Target, a heavy-metal-associated domain-containing protein from Pseudomonadota: MDGFEHVRAVATCVRVVHHLRGRIRLKLAETGPELPRPSETQVRHLHRVIEAAEGVRSIRLNLLARSCTVEYDPAVIPMDAWTDFLAGTGSEAAGILEDILRAKYREIVHAQLR
Starting antibody Fv, heavy chain then light chain: VH: QVQLQQSGADLVRPGASVKLSCTASGFIFIDDDMHWVKQRPEQGLEWIGRIEIGDGETKYAPKFQDKATLTADTSSNTAYLQLSSLTSEDTAVYYCGRSAENGSWGQGTTLTVSS VL: DIVMTQSQKLMSTSVGDRVSITCKASQIIDNDVAWYQQKPGQSPKPLIYLASRHFTGVPDRFTGSGSGTDFTLTINNVQSDDLADYFCLQTYRTPYTFGAGTKLELK

This is the structural model for those sequences.
């Protein structure tokens, strides 16, 4: 199992709070005993992947709110890509974002194994 | 600079409703959650609830579920706390506050419910 | 609801001292604790979040520690400006709940 499936698992716990063209805020659902929190390592990896991803201009974490705000280039990452990817919809737009994230995930994880 | 400016002190009669305001500046309003807190000397600090500004989703403490309504107006960067069926137990200072690492609280609004 | 207990209601200290204020949760809450300072007539001022992280602009002499159920706010080299009420807050699960507060006064 490659580690990117852990990104998909975290994505199922993520909600879109608001989405303007080129700016999206994502928030983790409040967890309890039955819905485990992502590990700090998973969150750090995801943060680095998104921050380094092609088309992402910035990512701003808010640890208190368990949220992040991503500014991105809509010409590179279509606006629909975010909502489709998070929903697990197999659209062409979701595929663009998934390919971008997979490419950076492998790069970052391999650098850390050294 | 981050600021949360709350509405001024209010004196109201029992049974009425009131709507307290909290106007934000110095940050992107829809990127935050707004929390409301009640403070009385003998009861301490009590969390009323929060609103996620971007989608309007709310969560309330059970004791305030039928007392408080949280709303926000993104065009004016203002969050509101509406309190209904006022009694003397609602006499308190009410604060708004944001969940952020550079977070702040508003200056507080004193509400007095007097017969 | 999660109860946050500050067993010390009043603590006396002197300028330059080291003071530790404690807070105990009624269940395990990981590190989801914040600390606030409040002076008479003012709104609470944030100090510490996630048990040990500083809010922006908080002096290094304030430190937070603990995890699970037992949490401590430590003030090193107490200044006269630090005389205030101090509250813990759990943010683990709604409804969020505050401790009753600890008043720090000068001897």
């Amino acid at each position: 199992m490659d580690g990117f499936e852990h990104v998909r698992a975290v994505a199922t716990c993520v909600r879109v709070v608001h989405h303007l063209r080129g700016r999206i805020r994502l928030k983790l659902a409040e967890t309890g005993p039955e819905l485990p929190r992502p590990s700090e390592t998973q969150v750090r990896h995801l943060h680095r992947v998104i921050e380094a991803a092609e088309g992402v201009r910035s990512i701003r974490l808010n640890l208190l709110a368990r949220s992040c705000t991503v500014e991105y280039d809509p010409a590179v990452i279509p606006m629909d890509a975010w909502t489709d990817f998070l929903a697990g919809t197999g659209s062409e737009a979701a595929g663009i974002l998934e390919d971008i994230l997979r490419a950076k995930y492998r790069e970052i994880v391999h650098a850390q194994l050294r | 600079q981050v600021q949360l400016q709350q509405s001024g002190a209010d004196l109201v009669r029992p049974g009425a409703s009131v709507k307290l305001s909290c106007t934000a500046s110095g940050f992107i309003f829809i990127d935050d959650d707004m929390h409301w807190v009640k403070q009385r000397p003998e009861q301490g600090l009590e969390w009323i609830g929060r609103i996620e500004i971007g989608d309007g989703e709310t969560k309330y403490a059970p004791k305030f579920q039928d007392k408080a309504t949280l709303t926000a107006d993104t065009s004016s960067n203002t969050a509101y706390l509406q309190l209904s069926s006022l009694t003397s137990e609602d006499t308190a200072v009410y604060y708004c506050g944001r969940s952020a690492e550079n977070g702040s609280w508003g200056q507080g609004t004193t509400l007095t419910v007097s017969s | 609801d999660i109860v946050m207990t500050q067993s010390q209601k009043l603590m006396s200290t002197s300028v330059g001292d080291r003071v530790s204020i404690t807070c105990k949760a009624s269940q395990i809450i990981d590190n989801d604790v914040a600390w606030y300072q409040q002076k008479p007539g003012q709104s609470p001022k944030p100090l510490i979040y996630l048990a040990s992280r500083h809010f922006t602009g908080v002096p290094d002499r304030f430190t937070g520690s603990g995890s699970g159920t037992d949490f401590t706010l430590t003030i090193n080299n107490v200044q006269s400006d630090d005389l205030a009420d101090y509250f813990c807050l759990q943010t683990y699960r709604t409804p969020y709940t505050f401790g009753a507060g600890t008043k720090l006064e000068l001897k």

Residues are numbered sequentially along each chain. The structures and the rankings of the designs alike were computed by a structure prediction model, not measured, so whether any of these designs binds is unknown.

The site lay largely on the target's strands, where R15, R23, R25 and K27 made a strongly basic surface beside V17 and H18. In the starting model, heavy-chain D31, D33, E52, D55 and E57 formed salt bridges there, while heavy-chain K59 paired with target E30. Heavy-chain S99 made a backbone hydrogen bond to target N62. The light chain covered target L63 and L64 with Y49, L50 and F55, and met target R37 and R66 with D30, D32 and Y92.

### Heavy-chain E52K/S99M

In the E52K/S99M variant, the predicted bond with the target was far weaker than in the incumbent, the starting design, which was kept. Heavy-chain E52 had bridged target R15 and K27, and S99 had held N62 through its backbone. The model could not place the variant dependably, so its new contacts are unknown. Lysine at 52 probably brought repulsion to a basic patch; the part played by M99 cannot be separated.

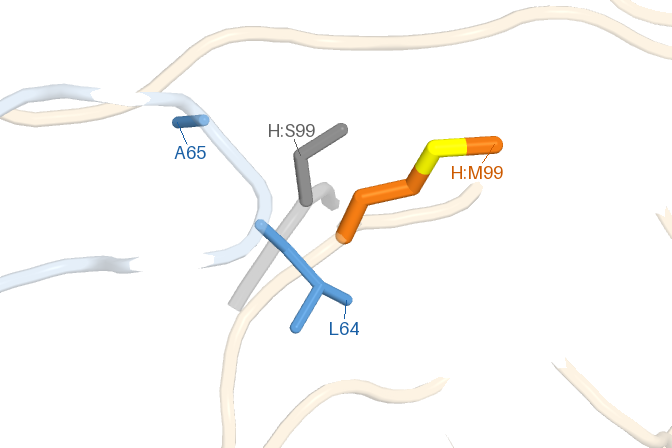
Heavy-chain S99M beside target L64 and A65, with the old side chain gray, the new one orange and the target's residues blue. Here and below, any dashes link polar atoms that lie close in one sampled model; the description keeps to bonds found in a majority of the models.

### Heavy-chain G54D with light-chain F55L

Heavy-chain G54D with light-chain F55L on the binder: predicted binding was far down vs. the incumbent, which stayed in place. Heavy-chain G54 had sat lightly against target V17 and H18, and light-chain F55 had packed on L64. No trustworthy placement came back for the pair. A plausible reading is that the crowded spot at 54 had little room for a side chain, but leucine's smaller, non-aromatic surface at 55 may also have mattered.

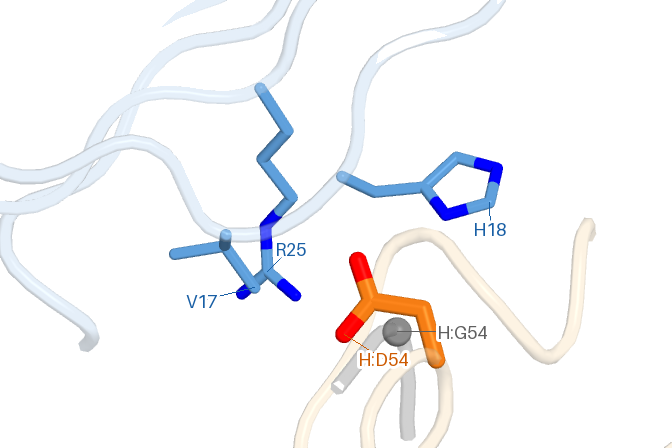
Heavy-chain G54D near target V17, H18 and R25.

### Light-chain D32L/Y49T

Where light-chain D32L/Y49T was made, this binder's predicted affinity slipped, and the incumbent was retained. D32 had bridged target R37 and R66; L32 only packed against R37. Y49 had packed on L64, which T49 scarcely reached. The heavy chain shifted too: K59 lost its salt bridge with target E30, though R50 gained one, and S99 lost its bond to N62. The likeliest inference is that lost charge pairing and lost aromatic surface both cost something, in unknown shares.

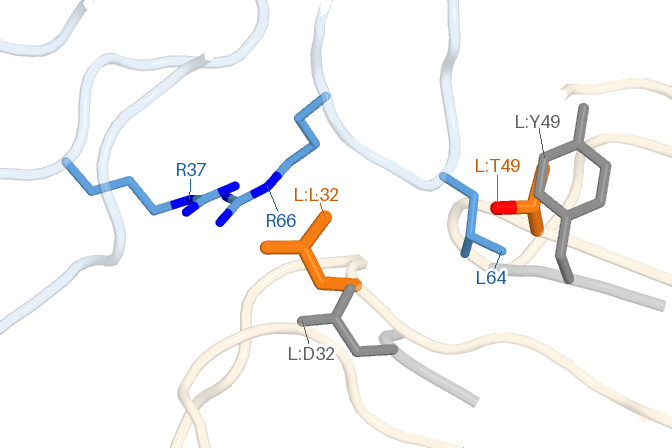
Light-chain D32L and Y49T with target R37, L64 and R66.

### Heavy-chain I28V/D31E

It was the I28V/D31E variant whose binding was assessed here, and that binding was predicted to be on par with that of the incumbent, which was not replaced. E31 kept both the salt bridge with target R23 and the backbone hydrogen bond to R25, and added packing on R23. I28 had only brushed R23, and V28 made no lasting contact. Glutamate preserves aspartate's negative charge, which probably explains why the change was tolerated.

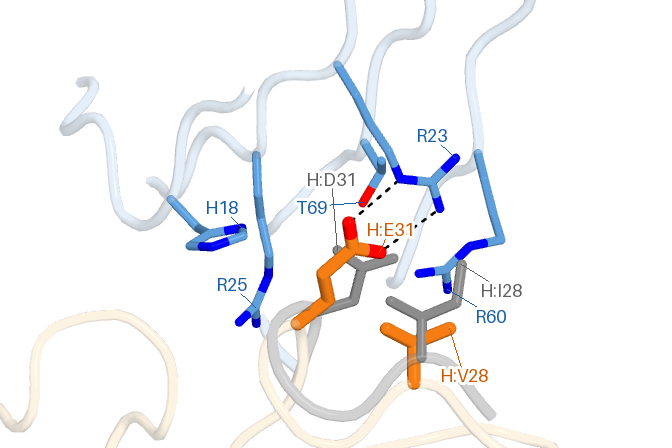
Heavy-chain D31E and I28V near target H18, R23, R25, R60 and T69.

### Heavy-chain E57P with light-chain D32M

In the variant with heavy-chain E57P and light-chain D32M, the predicted bond with the target was about as strong as in the incumbent, which carried on. E57 gave up its salt bridge with target R15, and M32 merely grazed R37 and R66, where D32 had bridged both. Heavy-chain D55 and K59 also lost their salt bridges. In partial exchange, heavy-chain D32 gained a salt bridge with target R60 and a hydrogen bond to N62, which may have offset the losses.

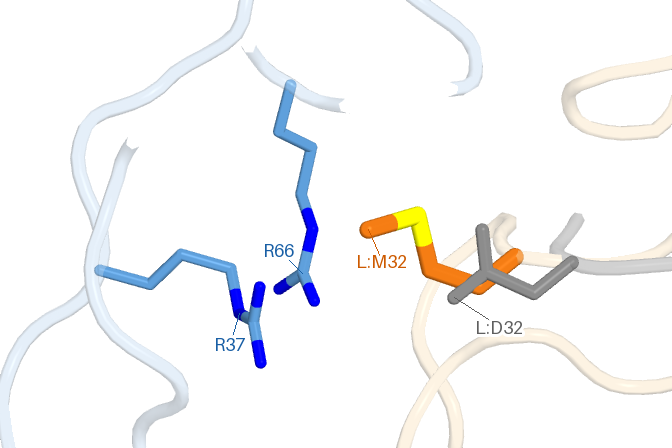
Light-chain D32M facing target R37 and R66.

### Heavy-chain E52L/G54S

E52L/G54S on the heavy chain: predicted binding was far down vs. the incumbent, which remained the reference. E52 had paired with target R15 and K27, and G54 had rested near V17 and H18. The variant's pose was too uncertain to read. Leucine cannot supply the charge those basic residues had been meeting, a probable cost, though S54 came with it and could share the blame.

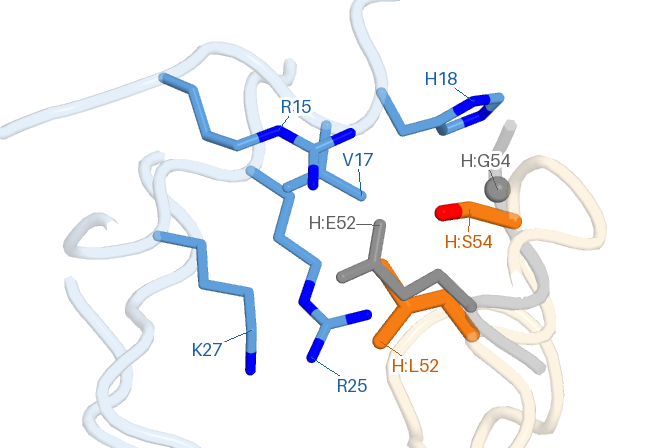
Heavy-chain E52L and G54S among target R15, V17, H18, R25 and K27.

### Heavy-chain D31N/D32W

Where heavy-chain D31N/D32W was made, this binder's predicted affinity fell steeply, and the incumbent stood. D31 had bridged target R23, and both residues had made backbone hydrogen bonds to R25. The new arrangement could not be modelled with confidence. Asparagine is neutral, so the pairing with R23 was probably lost, while the bulky tryptophan may have disturbed the loop; the pair does not show which weighed more.

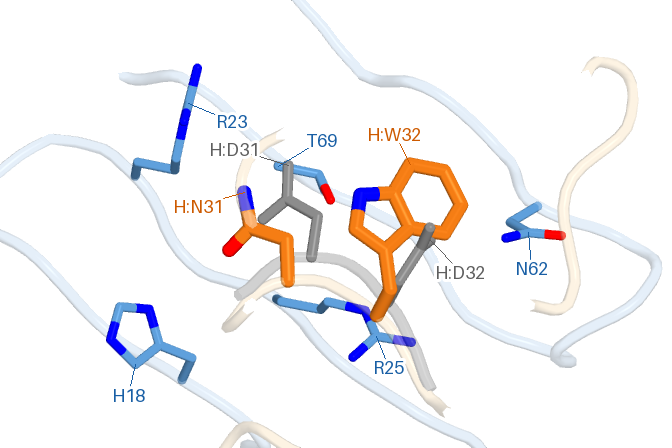
Heavy-chain D31N and D32W near target H18, R23, R25, N62 and T69.

### Heavy-chain I30K/S99K

It was the I30K/S99K variant whose binding was assessed here, and that binding was predicted to be weaker than that of the incumbent, which was kept. I30 had packed on target H18; K30 instead lay close to R23, positive beside positive. K99 held the backbone bond to N62 and added packing on L64 and A65. Repulsion at 30 is the likelier cause, since the contacts at 99 had grown.

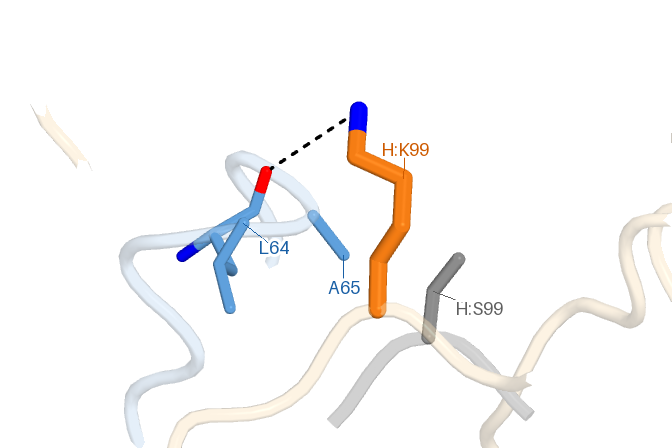
Heavy-chain S99K over target L64 and A65.

### Heavy-chain A100N with light-chain Y92F

In the variant with heavy-chain A100N and light-chain Y92F, the predicted bond with the target was stronger than in the incumbent, and this design took its place. The contacts hardly explain the gain: N100 touched target N62 and L64 as lightly as A100 had, and F92 still packed on R37. Light-chain R53 newly packed on L63. Phenylalanine keeps tyrosine's aromatic ring, which fits the surviving contact with R37.

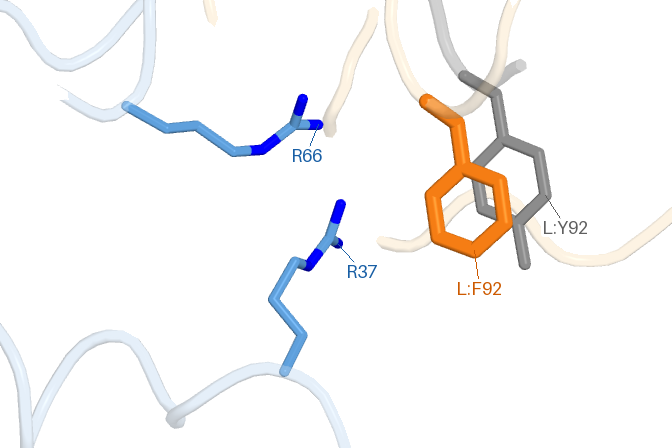
Light-chain Y92F against target R37 and R66.

### Heavy-chain D31N with light-chain D32A

Heavy-chain D31N with light-chain D32A on the binder: predicted binding was far down vs. the new incumbent, which was kept. There, heavy-chain D31 bridged target R23 and R60 and bonded to H18; N31 retained only the backbone bond to R25. Light-chain A32 lost both salt bridges, with R37 and R66. The loss of two negative charges facing arginines is a reasonable explanation, without showing which counted more.

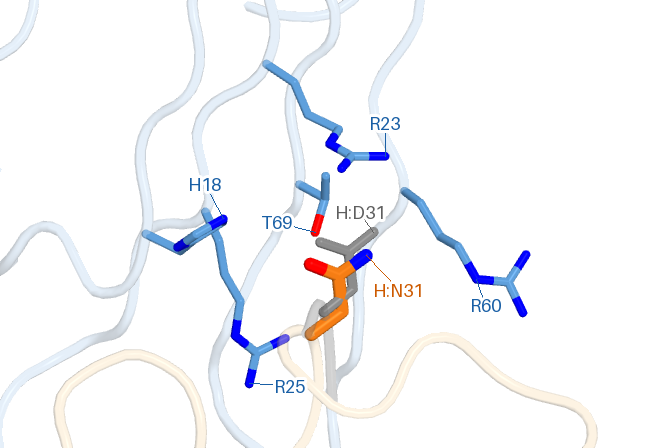
Heavy-chain D31N near target H18, R23, R25, R60 and T69.

### Heavy-chain G54S with light-chain R53S

Where heavy-chain G54S and light-chain R53S were made, this binder's predicted affinity dropped heavily, and the incumbent held. Light-chain R53 had bridged target E40 and packed on L63; heavy-chain G54 had lain close to V17 and H18. The variant had no reliable pose. Serine is too short and uncharged to replace arginine's pairing with E40, a probable loss, but S54 may have contributed.

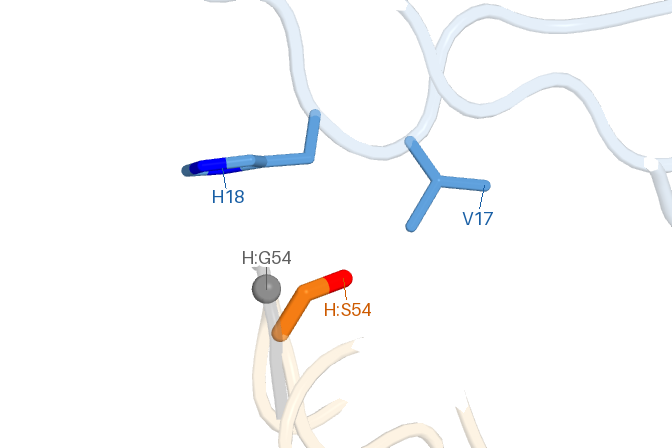
Heavy-chain G54S near target V17 and H18.

### Heavy-chain I30L/D31S

It was the I30L/D31S variant whose binding was assessed here, and that binding was predicted to be far weaker than that of the incumbent, which was retained. I30 had packed on target H18, but L30 found no steady partner. S31 kept the backbone bond to R25 and lost the salt bridges with R23 and R60. The missing charge at 31 probably hurt, with the lost packing at 30 a possible second cause.

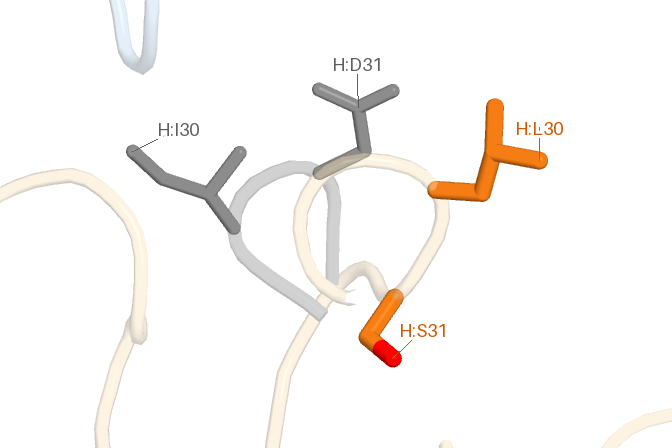
Heavy-chain D31S and I30L, with the old binder laid onto the new pose and no target residue close enough to be drawn.

### Heavy-chain E52G with light-chain Y96M

In the variant with heavy-chain E52G and light-chain Y96M, the predicted bond with the target was far weaker than in the incumbent, which was not displaced. G52 has no side chain to pair with target R15 and K27, and its contacts vanished. Y96 had only skimmed R66, and M96 did not reach it. The lost charge at 52 is the likelier cause, because Y96 had so little contact to lose.

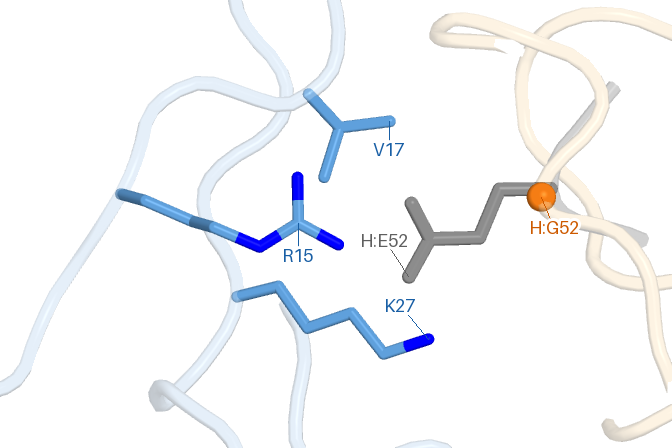
Heavy-chain E52G beside target R15, V17 and K27.

### Heavy-chain G54V with light-chain Y49I

Heavy-chain G54V with light-chain Y49I on the binder: predicted binding was far down vs. the incumbent, which stayed. Both new side chains packed well, V54 on target V17 and H18, I49 on L63 and L64. Yet neighboring heavy-chain D55 lost its salt bridge with R15 and its packing on V17. Added bulk at 54 may have pushed the loop out of place, so the local gains misled.

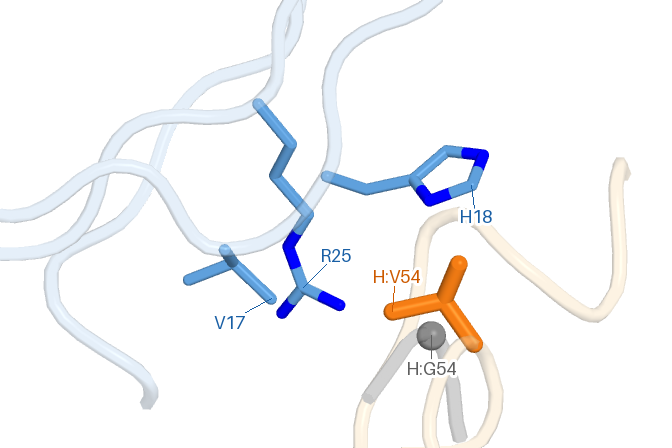
Heavy-chain G54V against target V17, H18 and R25.

### Heavy-chain D33Q/E52T

Where heavy-chain D33Q/E52T was made, this binder's predicted affinity fell sharply, and the incumbent was kept. D33 had bridged target R25 and K27, and E52 had bridged R15 and K27. The model settled on no credible pose. Both replacements are neutral, so the likely cost was two negative charges removed from the same basic patch.

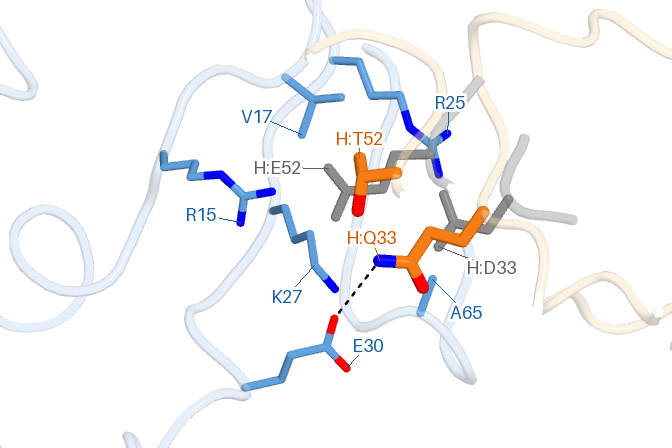
Heavy-chain E52T and D33Q among target R15, V17, R25, K27, E30 and A65.

### Heavy-chain D55N/S99Q

It was the D55N/S99Q variant whose binding was assessed here, and that binding was predicted to be stronger than that of the incumbent, which it replaced. N55 gave up the salt bridge with target R15 but kept its packing on V17 and hydrogen-bonded to that residue's backbone. Q99 kept its own backbone bond to N62, while its side chain bonded to the backbone of L64 and packed there. Longer and polar, glutamine probably suited this spot better than serine, though the pair leaves the credit shared.

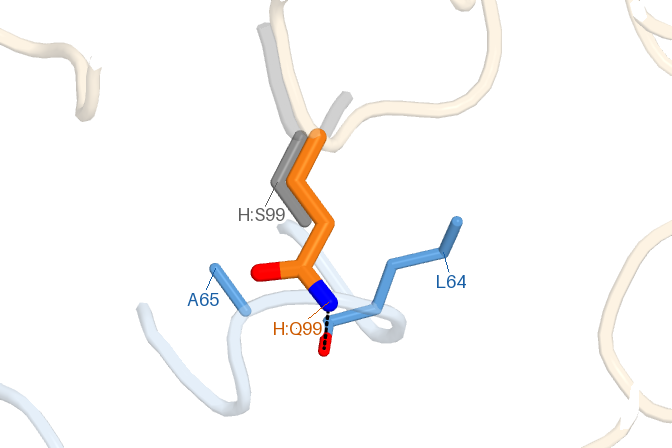
Heavy-chain S99Q over target L64 and A65.

### The best design and what the site wants

The overall best was this last design, with heavy-chain A100N, D55N and S99Q and light-chain Y92F. It was predicted to bind far better than the start, with moderate confidence in its interface.

Final antibody Fv, heavy chain then light chain: VH: QVQLQQSGADLVRPGASVKLSCTASGFIFIDDDMHWVKQRPEQGLEWIGRIEIGNGETKYAPKFQDKATLTADTSSNTAYLQLSSLTSEDTAVYYCGRQNENGSWGQGTTLTVSS VL: DIVMTQSQKLMSTSVGDRVSITCKASQIIDNDVAWYQQKPGQSPKPLIYLASRHFTGVPDRFTGSGSGTDFTLTINNVQSDDLADYFCLQTFRTPYTFGAGTKLELK

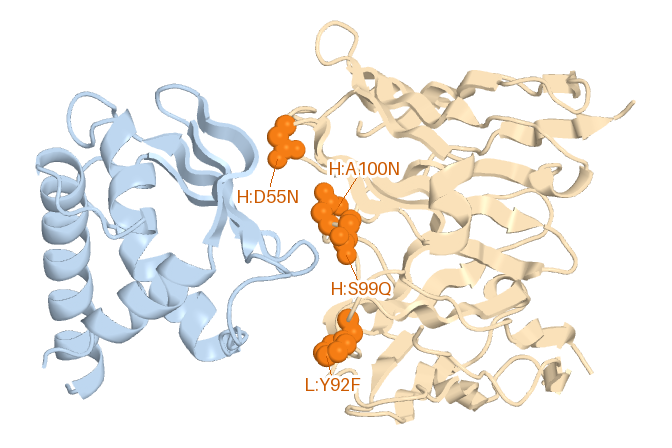
The whole final complex, with the target pale blue, the binder pale orange and the side chains that differ from the start shown as orange spheres.

The predictions favor a binder that answers the target's basic strands with negative charge. Heavy-chain E52, facing R15 and K27, looks most important: lysine, leucine, glycine and threonine all accompanied large losses, though always with a second replacement. Heavy-chain D31 tells a similar story, since glutamate was tolerated and asparagine or serine was not. D33 probably belongs with them, on the evidence of one paired trial. Not every acid is needed: E57P cost little alongside light-chain D32M, and D55N was part of an improvement.

Heavy-chain 54 is best left as glycine, as aspartate, serine and valine all coincided with steep declines. Position 30 favors isoleucine over lysine or leucine, and 99 appears to suit a polar side chain that can reach L64. On the light chain, an aromatic residue at 49 over L64 and at 92 over R37 fits the results, while D32 is useful but perhaps replaceable. Above all, the predictions advise against placing positive charge near the basic strands, and against trusting added packing that unsettles a neighboring contact.